# Changing a minibinder against CinA

The target is damage-inducible protein CinA from Alphaproteobacteria.

Target sequence: MNPIAAMIIEQATASRVMIAAAESCTGGMVAAALTDIPGSSMVLDRGFVTYSNTAKAEMLGVDPAIISHHGAVSEEVVRAMAAGALNSIAHSGSKLAVSVSGVAGPGGGSDEKPVGLVWFGIAGQAGNRLSLEAEQVIFPGDRGQIRQKAADHALQLLLDRL

Starting binder sequence: MKKYTITVTLDATKRNRRDGLIINRHSEATVTSDGPPTRKSVRKSLDEMMKHNDHFFDDDDDDLSASATVTVTETVEDDD

Here is the predicted structure of the unmutated complex.
Amino acid sequence: MNPIAAMIIEQATASRVMIAAAESCTGGMVAAALTDIPGSSMVLDRGFVTYSNTAKAEMLGVDPAIISHHGAVSEEVVRAMAAGALNSIAHSGSKLAVSVSGVAGPGGGSDEKPVGLVWFGIAGQAGNRLSLEAEQVIFPGDRGQIRQKAADHALQLLLDRL
Amino acid sequence: MKKYTITVTLDATKRNRRDGLIINRHSEATVTSDGPPTRKSVRKSLDEMMKHNDHFFDDDDDDLSASATVTVTETVEDDD
Repeated sequence: MNPIAAMIIEQATASRVMIAAAESCTGGMVAAALTDIPGSSMVLDRGFVTYSNTAKAEMLGVDPAIISHHGAVSEEVVRAMAAGALNSIAHSGSKLAVSVSGVAGPGGGSDEKPVGLVWFGIAGQAGNRLSLEAEQVIFPGDRGQIRQKAADHALQLLLDRL
Repeated sequence: MKKYTITVTLDATKRNRRDGLIINRHSEATVTSDGPPTRKSVRKSLDEMMKHNDHFFDDDDDDLSASATVTVTETVEDDD
């Protein structure tokens, strides 16, 4: 069991925060780490695996024009993915969503978007406070290592806001 | 009717000196209220942003560049 995921479940339960995850390059690893923890059904509302651009638009409401102009691995897209995931939670109380989109490799990189580049979005609502955040990291390693590091990083971003 | 929004923005870059890992972060949070913000409510909004970023700032071996702004905006709902 992932110790960051365990802390997320514990703290989200204590604070009554509902969580969603929107994943591309991590393929469901964030949601899986959370569901691995007993009691996760109390706070994990849903997860999305939007591996295609069409899925991002249809499932999360990401504007196709944003994807066309900025690419799927971009600040603009992960912000939209996180907001879409957040808004899908029908809960009226506090809620939090994380999104992940990146270049896991070994191919698919460019000078502007190298292999290992992963963008994260975080969206939150607590009472009258709304937050929307984005972060990029370039991780070293092979495809499996990049995906695992990205999943762990997404979990840490959730934990930091609990 | 007047509405007030406190917006806190944090822009930060850190580089770990040992492995060279670079993280670029942009955070924005807003709080809306019916009455004018006070020094206490503005400080609370900034403190909450800093608390949510404590882990980011927590490594002595990082080179860090960061800036934060706090903006209070009054909105009047009489458009046109």

Every structure and binding outcome here is predicted rather than measured.

## Candidate 1

Binder Ala29 rests on target Ser131, and binder Thr32 makes backbone hydrogen bonds with target Asn128. Is binding tighter or looser after changing alanine 29 to lysine and threonine 32 to proline?

Much looser, by prediction. Lys29 still meets Ser131, but Pro32 touches Asn128 without those bonds. Proline lacks an amide hydrogen and probably disrupts strand pairing, though lysine may contribute.

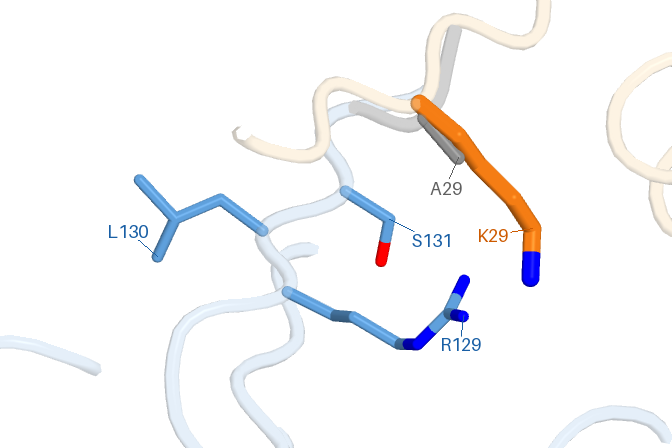
Alanine 29 to lysine near target Arg129 and Ser131, with the old side chain gray, the new orange and the target blue. Throughout, dashed lines are the polar contacts of just the one model drawn; the text counts only contacts that most of the models share.

## Candidate 2

Binder Ala29 and Val31 contact target Ser131 and Arg129, respectively. How does changing alanine 29 to valine and valine 31 to leucine compare with the current lead?

Predicted affinity falls short. Val29 additionally reaches Arg129, and Leu31 reaches target Asn128, while binder His55 leaves target Gln156. These contacts offer no clear explanation.

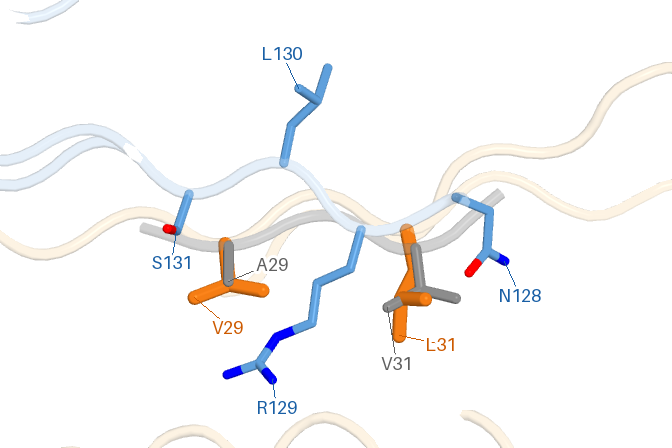
Alanine 29 to valine and valine 31 to leucine, beside target Asn128 through Ser131.

## Candidate 3

Binder Asn24 hydrogen-bonds to target Gln136, while binder Lys51 grazes target Asp160. Is changing asparagine 24 to threonine and lysine 51 to asparagine bad news?

No, the prediction is neutral, and neither is kept. Thr24 loses a side-chain bond but preserves backbone pairing, and Asn51 has no lasting contact. The lost interactions appear dispensable.

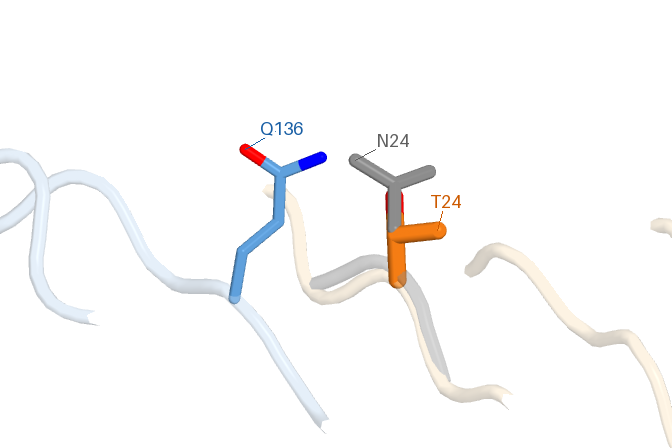
Asparagine 24 to threonine, beside target Gln136.

## Candidate 4

Binder Ala29 and Val31 lie against target Ser131 and Arg129. Would changing alanine 29 to arginine and valine 31 to lysine hurt the interaction?

Yes, it is predicted to. Both new side chains put positive charge near Arg129, making repulsion a likely cause.

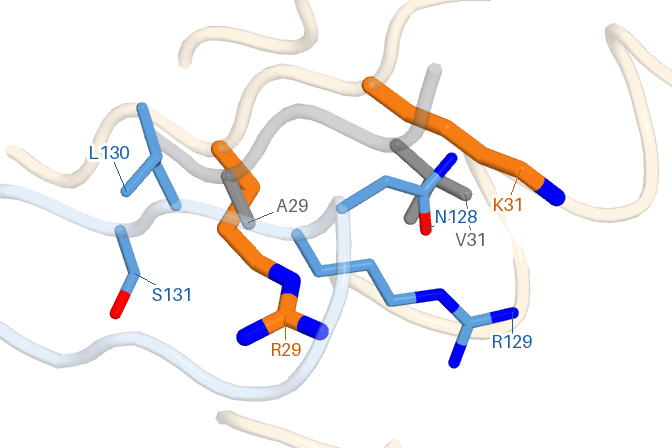
Alanine 29 to arginine and valine 31 to lysine, near target Asn128 and Arg129.

## Candidate 5

Binder Leu21 touches target Val137, and binder Val31 touches target Arg129. How does changing leucine 21 to valine and valine 31 to isoleucine affect the bound state?

Its modelled stability is essentially unaltered, so the starting design stays. Val21 only skims the target, while Ile31 maintains the Arg129 contact. Both sites seem to tolerate these similar hydrophobic residues.

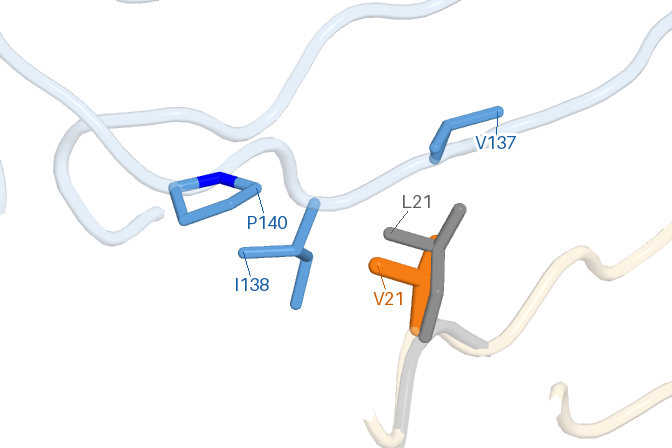
Leucine 21 to valine, near target Val137, Ile138 and Pro140.

## Candidate 6

On the binder's helix, Asn53 brushes target Arg161 and Phe56 brushes target Glu135. Tighter or looser after changing asparagine 53 to histidine and phenylalanine 56 to leucine?

Looser, in the prediction. His53 hydrogen-bonds to target Glu133, but Leu56 makes no steady contact, and binder His55 leaves target Gln156 and Asp160. The helix may sit less well.

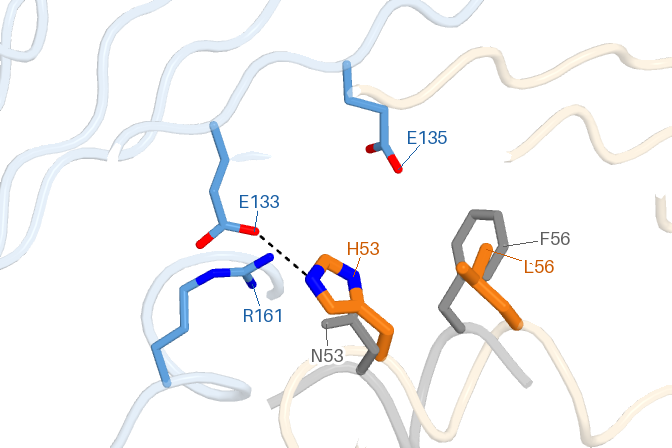
Asparagine 53 to histidine and phenylalanine 56 to leucine, near target Glu133, Glu135 and Arg161.

## Candidate 7

Binder Ile22 lightly touches target Gln136 through Ile138, and binder Ile23 rests on target Glu135 and Val137. How does changing isoleucine 22 to proline and isoleucine 23 to leucine compare with the current lead?

Predicted binding falls far short, and the binder cannot be placed reliably. Proline plausibly distorts the binding strand, although leucine's effect cannot be separated.

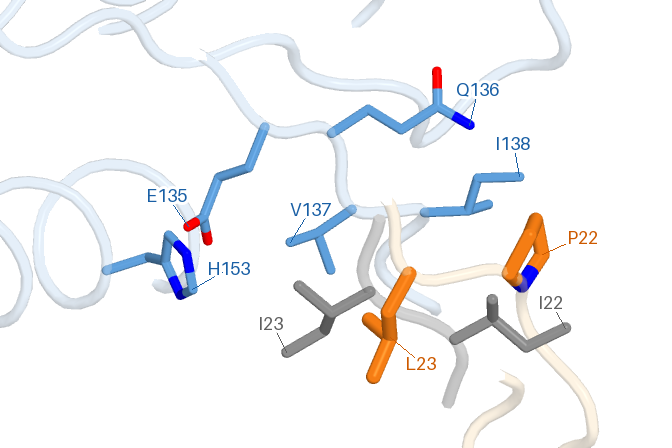
Isoleucine 22 to proline and isoleucine 23 to leucine, with target Glu135 through Ile138.

## Candidate 8

Binder Glu28 pairs its backbone with target Leu132, and binder Ala29 meets target Ser131. Is changing glutamate 28 to aspartate and alanine 29 to proline bad news?

Yes, predicted binding suffers. Asp28 forms a salt bridge with target Arg79 but loses the backbone bond. Pro29, still against Ser131, may bend the strand out of alignment.

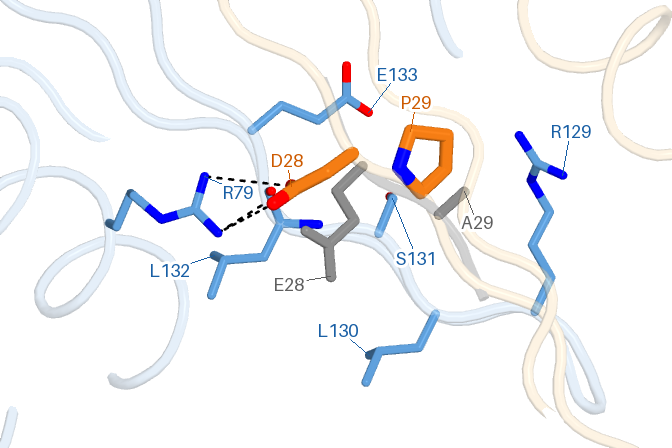
Glutamate 28 to aspartate and alanine 29 to proline, near target Arg79, Ser131 and Leu132.

## Candidate 9

Binder Ala29 contacts target Ser131, while binder Asn53 grazes target Arg161. Is changing alanine 29 to leucine and asparagine 53 to glutamine likely to hurt?

No, it is predicted to help, and this becomes the current lead. Leu29 stays on Ser131, and Gln53 just reaches target Glu133. Leucine may suit a strand better than alanine, but the contacts do not establish why the pair helps.

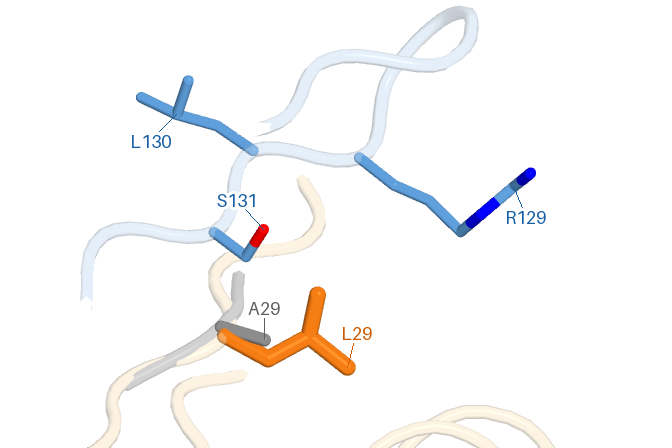
Alanine 29 to leucine, beside target Arg129 through Ser131.

## Candidate 10

Binder Glu28 now bridges to target Arg79 and pairs with target Leu132, while binder His52 leans on target Arg161. What does changing glutamate 28 to aspartate and histidine 52 to glutamine do to the bound state?

It is stabilised in the model, and both changes carry forward. Each position keeps its partners, and binder His55 regains contact with target Asp160. The shorter aspartate may hold its salt bridge with less loss of flexibility.

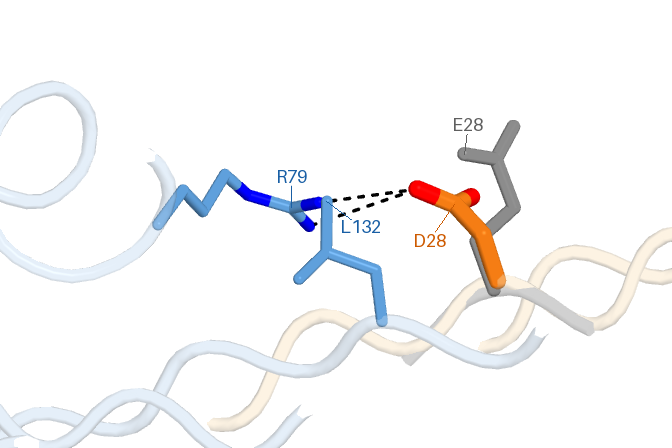
Glutamate 28 to aspartate, beside target Arg79 and Leu132.

## Candidate 11

Binder Leu21 rests on target Val137, and binder Arg25 forms salt bridges with target Glu133 and Glu135. Tighter or looser after changing leucine 21 to phenylalanine and arginine 25 to glycine?

Far looser, by prediction, with no dependable bound arrangement. Glycine removes the complementary charge and probably loosens the strand, while phenylalanine's bulk could also interfere.

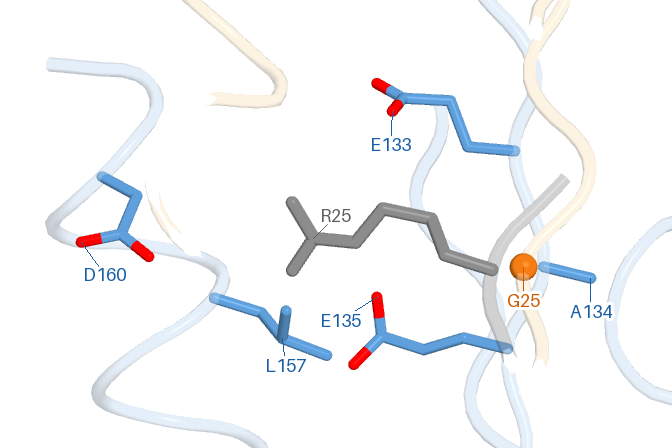
Arginine 25 to glycine, with target Glu133 and Glu135.

## Candidate 12

Binder His26 nestles against target Glu75 and Trp119, and binder Ser27 hydrogen-bonds to target Glu133. How does changing histidine 26 to asparagine and serine 27 to asparagine measure up?

Its computed affinity trails the current lead badly. Hydrogen bonds at both positions survive, but the ring's packing disappears, as does binder Arg25's salt bridge to Glu133. Either loss could matter.

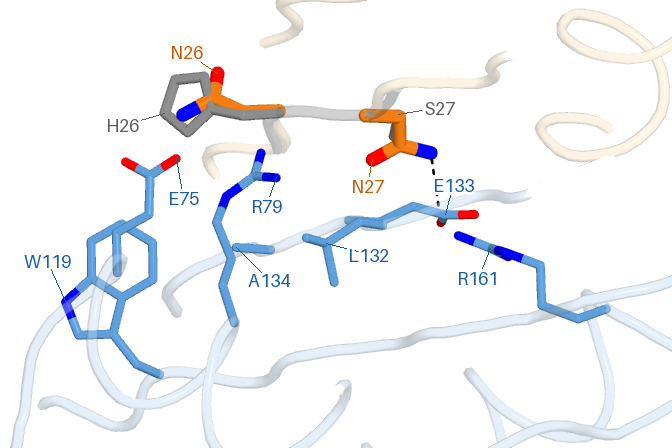
Histidine 26 to asparagine and serine 27 to asparagine, near target Glu75, Trp119 and Glu133.

## Candidate 13

Binder Gln52 touches target Arg161, while binder Asp60 lies in a loop without steady target contact. Is changing glutamine 52 to histidine and aspartate 60 to proline bad news?

No, predicted binding is similar, and the current lead stays. His52 still meets Arg161, and Pro60 remains unengaged. This reversal suggests that Asp28 supplies candidate 10's gain, assuming the loop change is neutral.

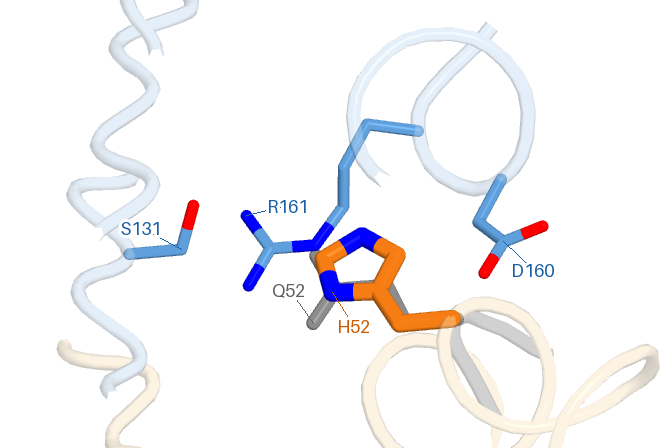
Glutamine 52 to histidine, near target Asp160 and Arg161.

## Candidate 14

Binder Thr30 pairs its backbone with target Leu130, while binder loop residue Gly35 has no regular partner. Would changing threonine 30 to isoleucine and glycine 35 to glutamate hurt?

No, binding is expected to improve, and both are kept. Ile30 preserves the pairing and adds packing against Leu130, while Glu35 stays clear. Hydrophobic contact is the likelier explanation, though neither change is tested alone.

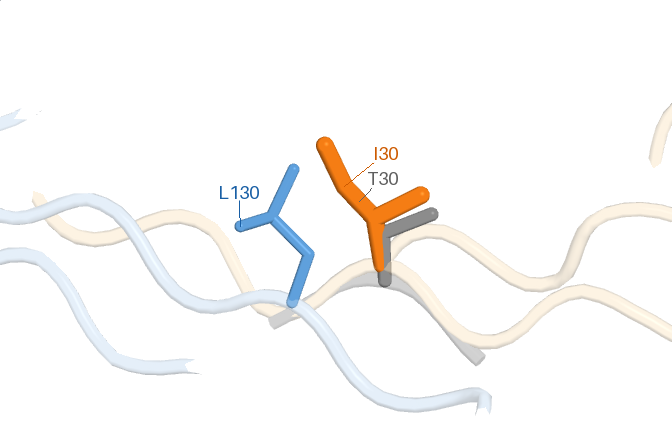
Threonine 30 to isoleucine, beside target Leu130.

## Candidate 15

Binder Ser33 and Asp80 have no lasting target contacts. How does changing serine 33 to aspartate and aspartate 80 to asparagine affect the bound state?

Its predicted stability hardly moves, and neither is adopted. Asp33 merely brushes target Asn128, and Asn80 remains free, so both seem peripheral.

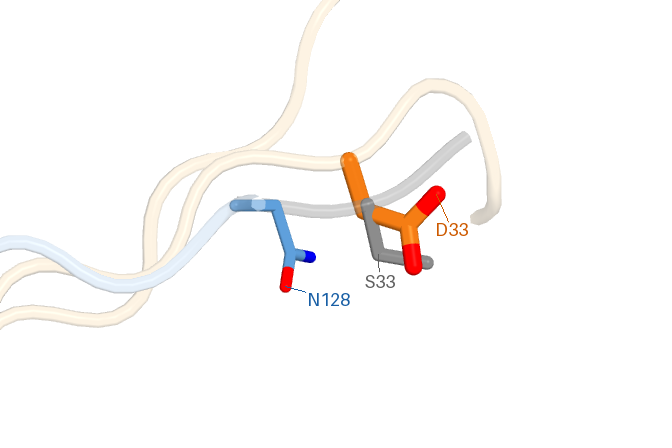
Serine 33 to aspartate, near target Asn128.

## Candidate 16

Binder Leu21 contacts target Val137, while binder Asp58 has no steady partner. Tighter or looser after changing leucine 21 to isoleucine and aspartate 58 to asparagine?

Neither, really, by prediction, so the current lead stands. Ile21 settles against target Pro140, perhaps trading one hydrophobic contact for another, and Asn58 stays unengaged.

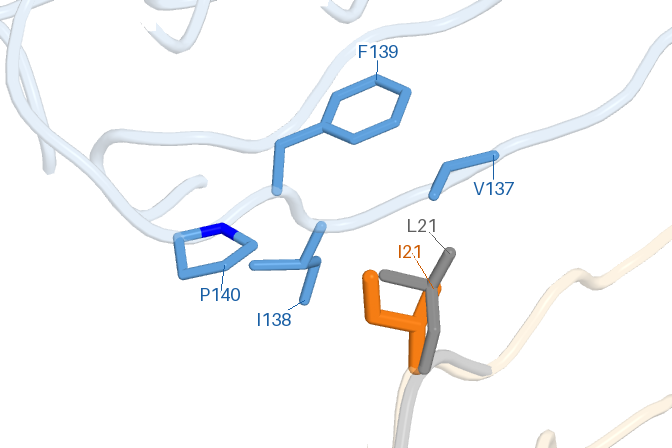
Leucine 21 to isoleucine, beside target Val137 through Pro140.

## Candidate 17

Asp11 and Ala12, on the binder's first strand, do not engage the target. How does changing aspartate 11 to leucine and alanine 12 to glycine compare with the current lead?

Predicted affinity matches closely, and neither is kept. Some contacts shift elsewhere, but both residues remain off the interface, which probably explains the tolerance.

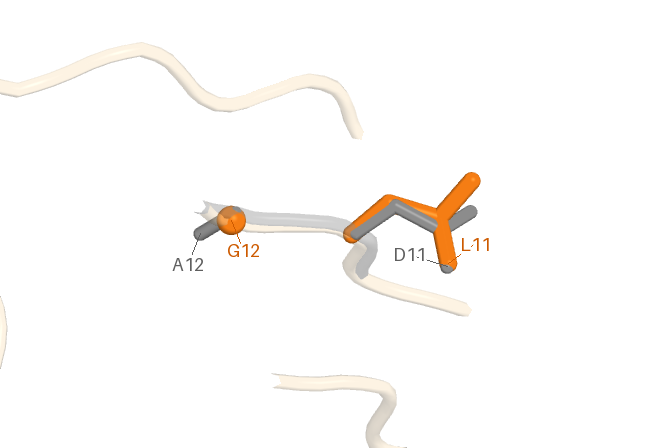
Aspartate 11 to leucine and alanine 12 to glycine, with no target residue near enough to draw.

## What does this target want from a binder?

Candidate 14 is the best overall, with far better predicted binding than the start. It carries Asp28, Leu29, Ile30, Glu35, Gln52 and Gln53.

Final binder sequence: MKKYTITVTLDATKRNRRDGLIINRHSDLIVTSDEPPTRKSVRKSLDEMMKQQDHFFDDDDDDLSASATVTVTETVEDDD

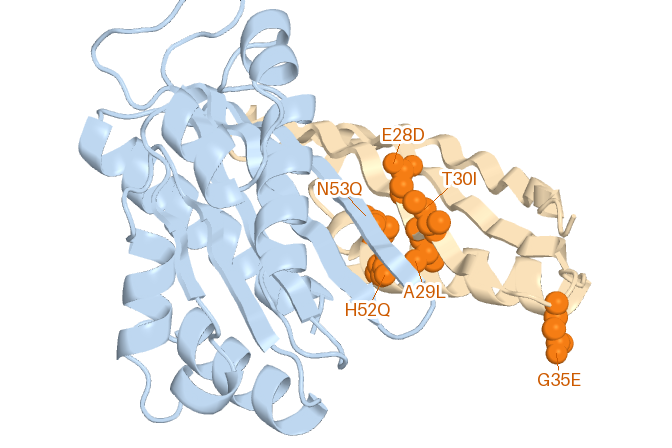
The final complex, with the target pale blue, the binder pale orange and changed side chains as orange spheres.

The predictions favor a binder strand running alongside the target's, with binder positions 24, 26, 28, 30 and 32 making backbone bonds to target Gln136, Ala134, Leu132, Leu130 and Asn128.

Along that strand, they favor complementary charges: arginine at 25 for target Glu133 and Glu135, and aspartate at 28 for target Arg79. Hydrophobic side chains suit positions 21 and 23 near target Val137, 30 against Leu130, and 31 against Arg129. Histidine at 26 and serine at 27 are best retained together. Leucine at 29 is favored jointly with glutamine at helix position 53, which hydrogen-bonds to target Glu133 in the final model.

Although the changes come in pairs, the predictions argue against proline in the binding strand, positive charges beside target Arg129, and stripping away binder Arg25's side chain.